Residue by residue: a 70-residue minibinder against an NPC2-like protein

Target, NPC intracellular cholesterol transporter 2-like from the sponge Sycon ciliatum: MNIQFLLSAAFCFGLVVNDAAAWHVNTAACPKDPVEVAWVNYIDVSPCSEDPCSLQRGETYEMSISFETGPEPSDIPALTYHFWPIIHGIPYIPPGFNRTDACRKSGLRCPLGANTAYVYSTLLPVASTALPLDITVEVGLRDETTHIDLLCKRFQVKIV
Starting binder: NDDNVLLKVKIGDYQFTVFPDPDDPDEVVARLGPADAPDDPDFMYLPWIPKDELADHIRMLQEDIEKAEQ

Here is the predicted structure of the unmutated complex.
Amino acid sequence: MNIQFLLSAAFCFGLVVNDAAAWHVNTAACPKDPVEVAWVNYIDVSPCSEDPCSLQRGETYEMSISFETGPEPSDIPALTYHFWPIIHGIPYIPPGFNRTDACRKSGLRCPLGANTAYVYSTLLPVASTALPLDITVEVGLRDETTHIDLLCKRFQVKIV
Amino acid sequence: NDDNVLLKVKIGDYQFTVFPDPDDPDEVVARLGPADAPDDPDFMYLPWIPKDELADHIRMLQEDIEKAEQ
Repeated sequence: MNIQFLLSAAFCFGLVVNDAAAWHVNTAACPKDPVEVAWVNYIDVSPCSEDPCSLQRGETYEMSISFETGPEPSDIPALTYHFWPIIHGIPYIPPGFNRTDACRKSGLRCPLGANTAYVYSTLLPVASTALPLDITVEVGLRDETTHIDLLCKRFQVKIV
Repeated sequence: NDDNVLLKVKIGDYQFTVFPDPDDPDEVVARLGPADAPDDPDFMYLPWIPKDELADHIRMLQEDIEKAEQ
């Protein structure tokens, strides 16, 4: 048995689905869309293999936002993150998801510069008490110097 | 703080509690949390609901949760 075959077999059997499908969610602009300060390339949710993503209550997911800053502002030293379920047009703000520090534990190094690509990453714990509904979620990053959203997007999820 | 409550509604295993919005008389604020632990800090906060939409919103939420719990 050659080493290459053993590595391939171990690789197949030893793969924990840490490569579980990430999904480029189908995003829409927020109703109060910011001036185009940054361009969102995609938002991934993992694990997810369908649209809308099914998010199991009591589980934790990972979300990444790939985006590019524009020519202005040239320096963004402070950012906050929000994640809000929207149900029948009303935001439902869960604990710990209303404008938290996006420069910490996110893969970002603030200050952000102009004309630069970034990936914001965070965990999405889904509480066991979450509403088991098909909902819209809103996510965004806000420049805390200007209080203007750098980016804001909405997408559908199914809480199961 | 109970003196400030305008409405309490049980919706499935959740309690929906409505308060005045101190900043806008045409709106209310609310929270939604576990019915058996109303003081649990793991509630969701609703920062605004127009008063003239409140009854319809509660009815729609009740219907959604009832369907989901079937």

The binder sits on a mostly greasy surface of the target, built from Trp84 and Pro85 at the end of a strand, the proline-rich loop from Ile87 to Pro95, and a second loop from Thr129 to Leu133. It reaches this surface with strand residues (Tyr14, Leu32, Met44, Tyr45, Leu46), a loop (Pro47, Trp48, Ile49) and one face of a helix (His57, Met60, Asp64, Ile65, Ala68). Both the structures and the verdicts below are computed, not measured. Each mutant is compared with the best design so far, which at first is the starting binder.

The first mutant is Met60Leu, on the binder's helix. Met60 rests against the target's His88. In silico, the mutant performs about as well as its parent, so the starting binder is kept. Leu60 makes the same contact with His88, probably because it is also a greasy side chain of similar size.

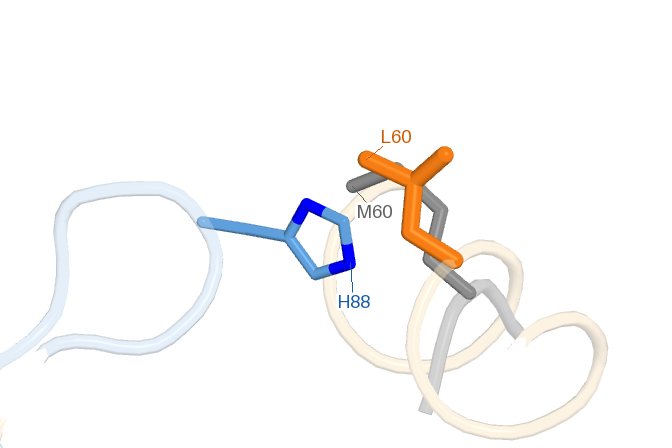
Close-up of Met60Leu beside the target's His88, with the old side chain in gray, the new one in orange and the target in blue. Dashes in these pictures mark polar contacts in a single prediction; the description keeps to bonds found in a majority of the models.

Pro47Tyr changes the loop after the binder's last strand, where Pro47 lies against the target's Pro91 and Ile93. The mutant ranks far worse, and the starting binder stays in place. Tyr47 shifts to the target's Ile90 and Tyr92 and even hydrogen-bonds to Tyr92, but the old contacts are gone. The likely problem is size: a bulky ring replaces a compact proline.

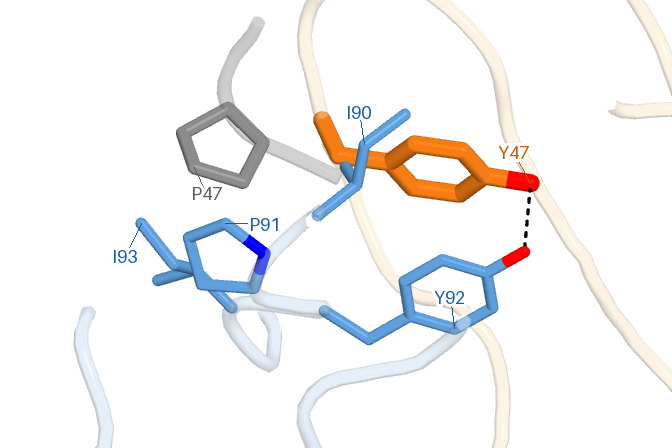
Close-up of Pro47Tyr near the target's Ile90, Pro91, Tyr92 and Ile93.

Pro50Gly lies a little further along the same loop. Pro50 makes only a slight contact with the target's Ile90. Computed binding goes down sharply, and the replacement is dropped. Gly50 has no steady contact with the target. So little was touching before that lost contact is a weak explanation; glycine's greater flexibility may loosen the loop.

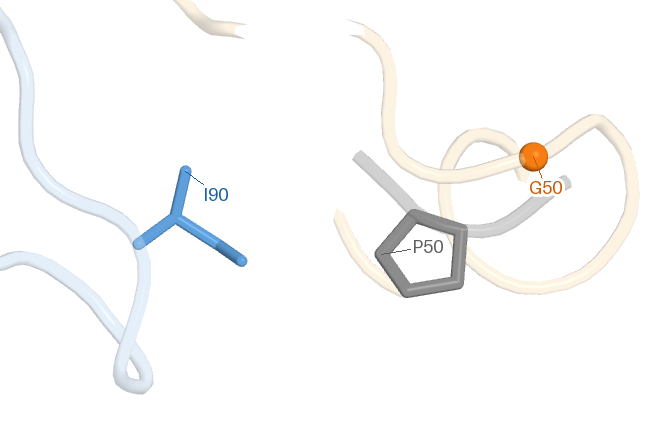
Close-up of Pro50Gly near the target's Ile90.

Leu32Lys is in a strand, where Leu32 is packed against the target's Tyr92 and Leu131. By the model, this mutant is much less likely to bind, and the starting binder remains the reference. Lys32 still touches Leu131 and its side chain hydrogen-bonds to the backbone of Thr129, but contact with Tyr92 disappears. A positive charge probably suits this greasy spot poorly.

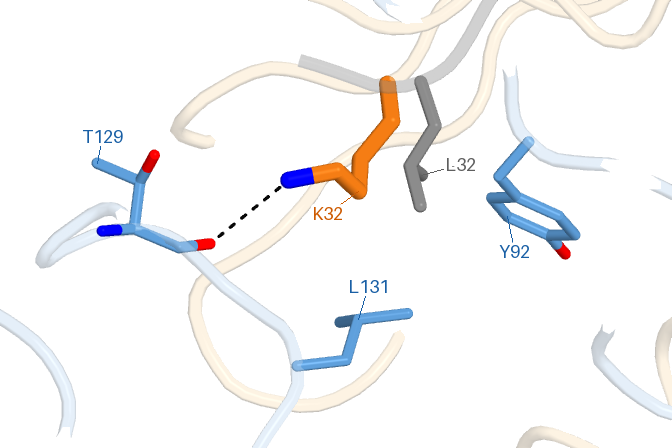
Close-up of Leu32Lys near the target's Tyr92, Thr129 and Leu131.

His57Tyr returns to the helix. His57 packs on the target's Ile90 and Tyr92 and hydrogen-bonds to Tyr92. The mutant underperforms by a wide margin in silico and is not carried forward. Tyr57 keeps Ile90, adds His88 and hydrogen-bonds to the backbone of Ile87, yet loses Tyr92 altogether. The larger side chain probably cannot fill histidine's place in the same way.

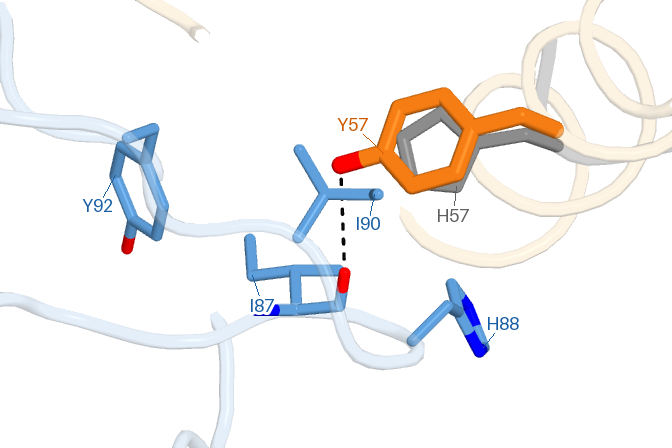
Close-up of His57Tyr near the target's Ile87, His88, Ile90 and Tyr92.

Next comes a triple mutant, Tyr14Gln + Asp42His + Ile65Arg. Tyr14 packs on the target's Leu131 and hydrogen-bonds to the backbone of Thr129 and Ala130; Asp42 only grazes Pro95; Ile65, on the helix, packs on Leu131. Predicted affinity decreases greatly, so all three replacements are set aside. Gln14 keeps Leu131 and the bond to Thr129, His42 finds Ala127, and Arg65 merely brushes Pro132. Putting a charge at position 65 may hurt, but the three effects cannot be separated.

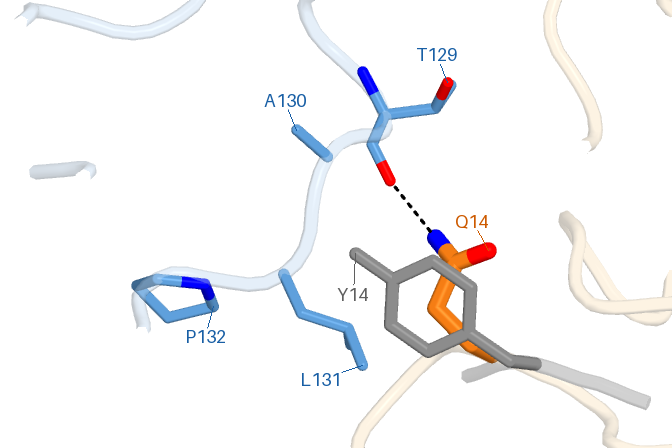
Close-up of Tyr14Gln near the target's Thr129, Ala130, Leu131 and Pro132.

Ile49Arg is a single replacement in the loop, where Ile49 packs on the target's Ile90. The mutant ranks far below the best design so far, which is unchanged. Arg49 has only a faint contact with Ile90. A long, charged side chain is likely a poor partner for a greasy isoleucine.

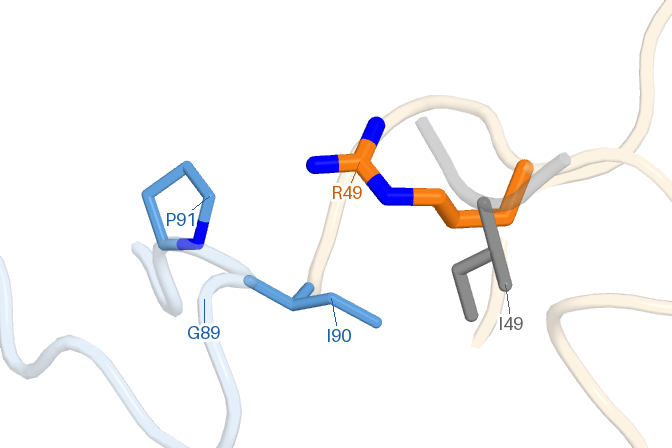
Close-up of Ile49Arg near the target's Gly89, Ile90 and Pro91.

Leu61Tyr is on the helix, where Leu61 lightly touches the target's Tyr92 and Leu133. The model expects much weaker binding, and the replacement is rejected. It cannot place the Tyr61 side chain with confidence, so its contacts are unclear. Tyrosine's extra bulk is a plausible cause.

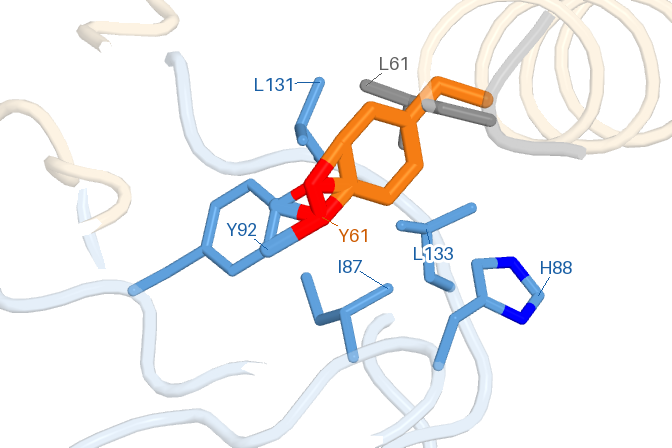
Close-up of Leu61Tyr near the target's Ile87, His88, Tyr92, Leu131 and Leu133.

Leu46Tyr alters the strand, where Leu46 packs on the target's Ile90 and Tyr92. The computed result is roughly level, and the starting binder is kept. Tyr46 lies against Pro95 instead, and its backbone pairs with that of Ile93, while the binder's Ile49 loses its contact with Ile90. These gains and losses may offset each other.

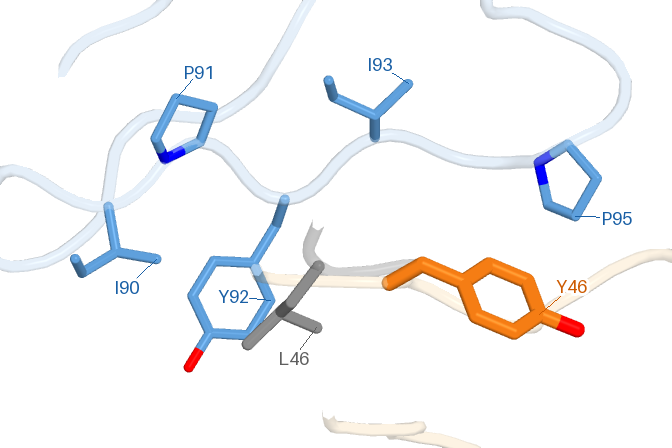
Close-up of Leu46Tyr near the target's Ile90, Pro91, Tyr92, Ile93 and Pro95.

Leu46Pro tests the same position, again replacing a leucine that touches the target's Ile90 and Tyr92. This mutant ranks worse, and is not kept. Pro46 holds on to Tyr92 but not Ile90. Its smaller side chain probably covers less of the greasy surface.

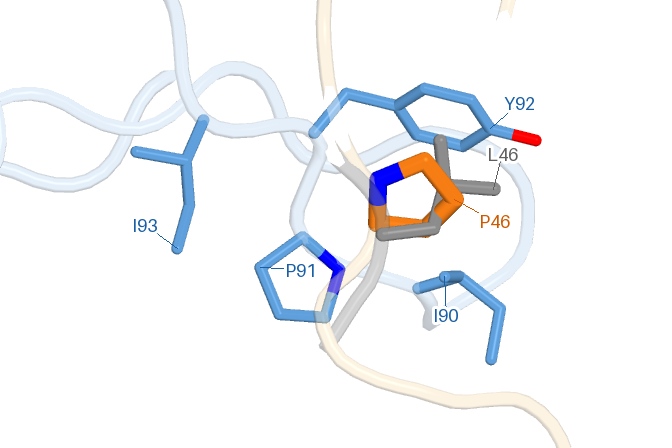
Close-up of Leu46Pro near the target's Ile90, Pro91, Tyr92 and Ile93.

Leu61Ile goes back to the helix residue that lightly touches the target's Tyr92 and Leu133. Predicted binding is about the same, so the reference does not change. Ile61 packs on Ile87 and Tyr92, and the binder's Trp48 gains Trp84, while Ala68 loses Pro132. Isoleucine is as greasy as leucine and the same size, which fits the small effect.

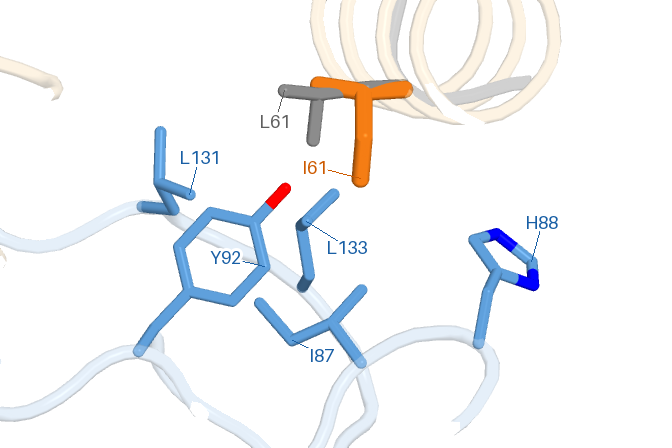
Close-up of Leu61Ile near the target's Ile87, His88, Tyr92, Leu131 and Leu133.

Tyr14Ile + Met44Phe + Tyr45Leu changes three strand residues together. Tyr14 packs on the target's Leu131 and hydrogen-bonds to the backbone of Thr129 and Ala130, Met44 packs on Tyr92, and Tyr45 pairs backbone to backbone with Ile93. The mutant underperforms the best design so far in silico, and none of the three is carried forward. Ile14 packs on Thr129 and Leu131 without hydrogen bonds, Phe44 and Leu45 make only light contacts, and the pairing with Ile93 is gone. Lost hydrogen bonding is a likely factor, though no single replacement can be blamed.

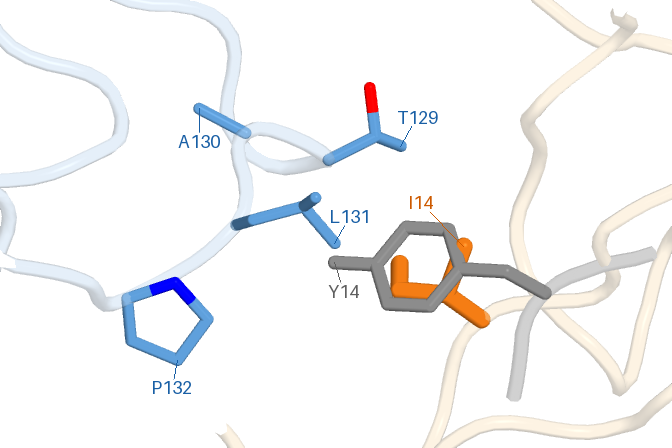
Close-up of Tyr14Ile near the target's Thr129, Ala130, Leu131 and Pro132.

Leu32Ile revisits the strand residue packed on the target's Tyr92 and Leu131. The mutant outperforms its parent in silico and becomes the best design so far, so Ile32 is carried forward. Ile32 touches the same two residues, and the binder's Ala68 even loses Pro132. The contacts do not explain the gain.

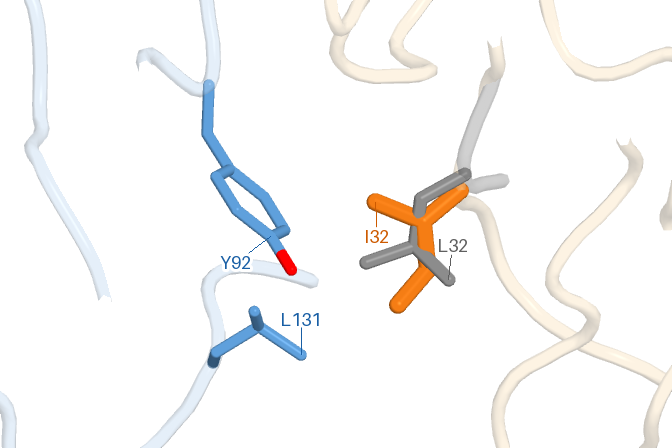
Close-up of Leu32Ile near the target's Tyr92 and Leu131.

Phe43Leu is made on the Ile32 design. Phe43 sits in the loop just before the last strand and lightly touches the target's Ile93 and Pro95. Computed binding goes down, and Phe43 is retained. Leu43 grazes Ala127 and Thr129 instead, while the neighboring Met44 loses Ile93 and Leu131, and Trp48 loses Pro91. The smaller, non-aromatic side chain may support its neighbors less well.

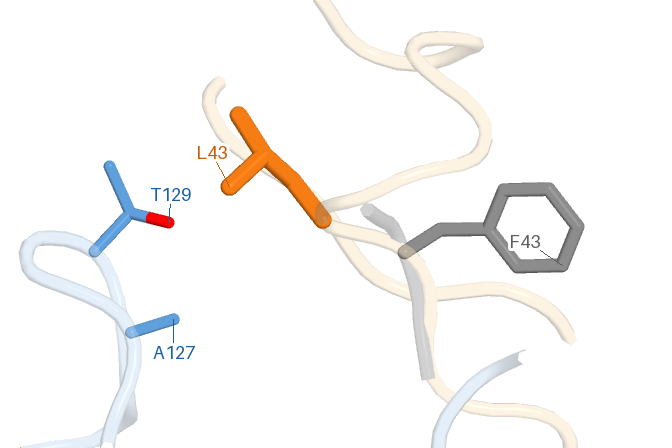
Close-up of Phe43Leu near the target's Ala127 and Thr129.

Leu46Lys is a third replacement of the strand leucine that packs on the target's Ile90 and Tyr92. By the model it is far less likely to bind, and Leu46 stays. The backbone of Lys46 pairs with Ile93, but its side chain packs on nothing there. Phe43 and Tyr45 pick up new contacts, while Met44 loses Tyr92, Ile93 and Leu131. A charged side chain is probably out of place on this greasy patch.

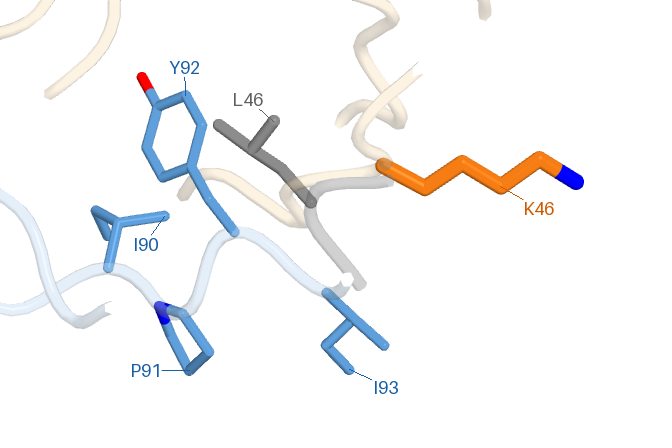
Close-up of Leu46Lys near the target's Ile90, Pro91, Tyr92 and Ile93.

Pro47Ala takes up the loop proline again, which lies against the target's Pro91 and Ile93. Predicted affinity decreases, and Pro47 is kept. Ala47 touches Tyr92 instead. Elsewhere the contacts are reshuffled, and one loss is Ile32's packing on Leu131. Alanine's smaller side chain probably fills the spot less well.

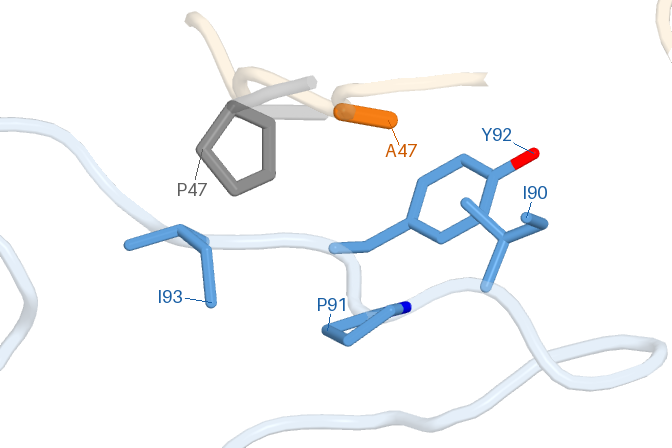
Close-up of Pro47Ala near the target's Ile90, Pro91, Tyr92 and Ile93.

Val5Ala lies away from the interface, where Val5 has no steady contact with the target. The mutant ranks level with the best design so far, which stays as it is. Ala5 makes no steady contact either, and the only change recorded at the interface is Trp48 losing Pro91. A small effect is unsurprising so far from the target.

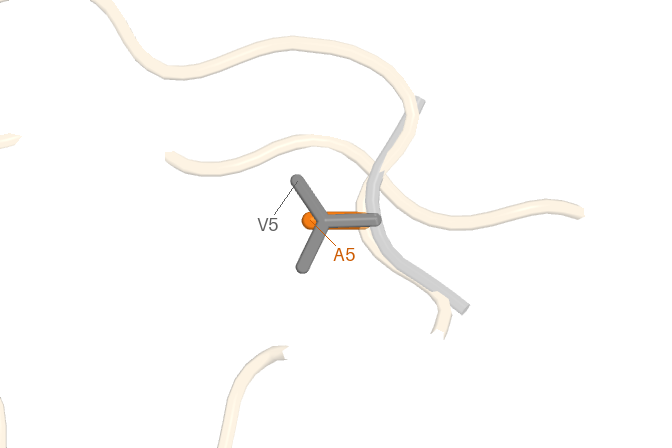
Close-up of Val5Ala, with no target residue close enough to be drawn.

Phe43Met + Met44Tyr + Met60Phe is another triple mutant. Phe43 lightly touches the target's Ile93 and Pro95, Met44 packs on Tyr92, Ile93, Pro94 and Leu131, and Met60 packs on His88. The mutant ranks worse, so the three replacements are discarded. Phe60 still packs on His88, but Met43 and Tyr44 make only light contacts. Tyr45 loses its backbone pairing with Ile93, and Leu46 loses Ile90 and Tyr92. The bulkier Tyr44 may disturb this strand, but the combination leaves that open.

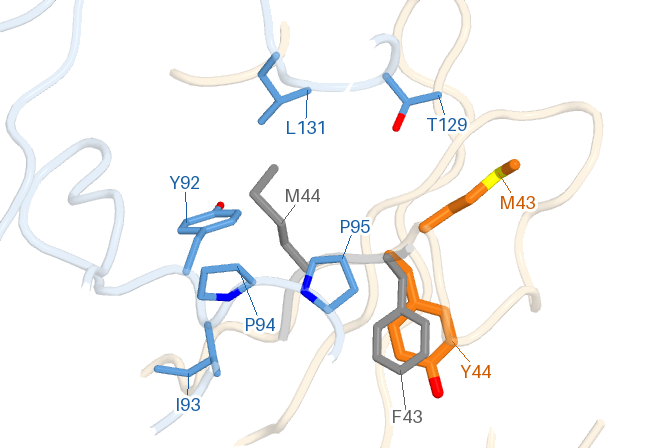
Close-up of Phe43Met + Met44Tyr near the target's Tyr92, Ile93, Pro94, Pro95, Thr129 and Leu131.

Tyr14Trp + Val29Ile + Pro41Ser again combines three replacements. Tyr14 packs on the target's Leu131 and Pro132 and hydrogen-bonds to the backbone of Thr129 and Ala130; Val29 has no steady contact, and Pro41 barely reaches Pro95. This mutant ranks better, and all three replacements join Ile32 in the best design so far. Trp14 keeps Leu131, Pro132 and the bond to Thr129, but not the one to Ala130. Ile29 and Ser41 behave much like the residues they replace. Tryptophan's larger aromatic surface may help, though nothing isolates it from the other two.

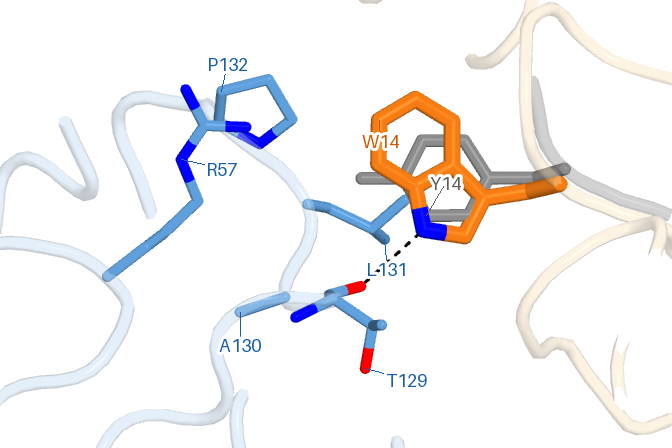
Close-up of Tyr14Trp near the target's Arg57, Thr129, Ala130, Leu131 and Pro132.

That mutant is the overall best. It carries Tyr14Trp, Val29Ile, Leu32Ile and Pro41Ser, and is predicted to bind far better than the starting binder.
Final binder: NDDNVLLKVKIGDWQFTVFPDPDDPDEVIARIGPADAPDDSDFMYLPWIPKDELADHIRMLQEDIEKAEQ

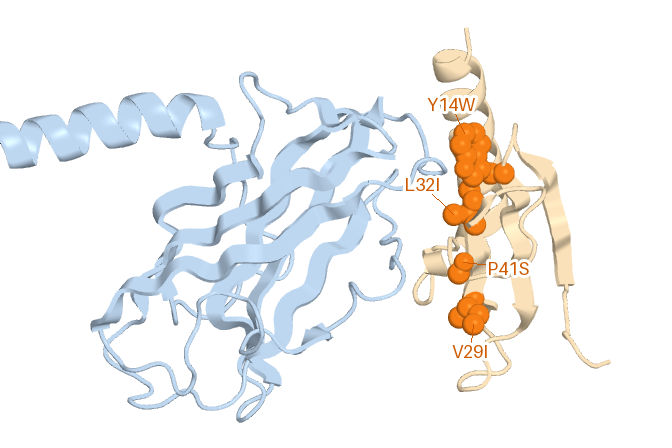
The whole final complex, with the target in pale blue, the binder in pale orange, and the side chains that differ from the start as orange spheres.

What does this target want from a binder? Above all, the predictions favor greasy side chains of the right size against Ile90, Tyr92 and Leu131. At position 32, isoleucine is preferred to leucine, and lysine is strongly disfavored. Position 46 accepts leucine or tyrosine, but not proline or, especially, lysine. Position 49 favors isoleucine over arginine.

In the loop, the predictions favor keeping both prolines: alanine and, more severely, tyrosine hurt at position 47, as does glycine at position 50. Phenylalanine is preferred to leucine at position 43. On the helix, histidine at position 57 is worth keeping for its contacts with Tyr92, position 61 takes leucine or isoleucine but not tyrosine, and position 60 takes methionine or leucine.

Other lessons are less certain because the edits came together. Position 14 seems to suit a large aromatic side chain that can also hydrogen-bond to the backbone of Thr129. Met44, Tyr45 and Ile65 look worth preserving, but none was changed alone. Trp48 and Asp64 also contact the target in the final model, and were never varied. The main things to avoid are charged side chains on the greasy patch and bulky replacements where the fit is already close.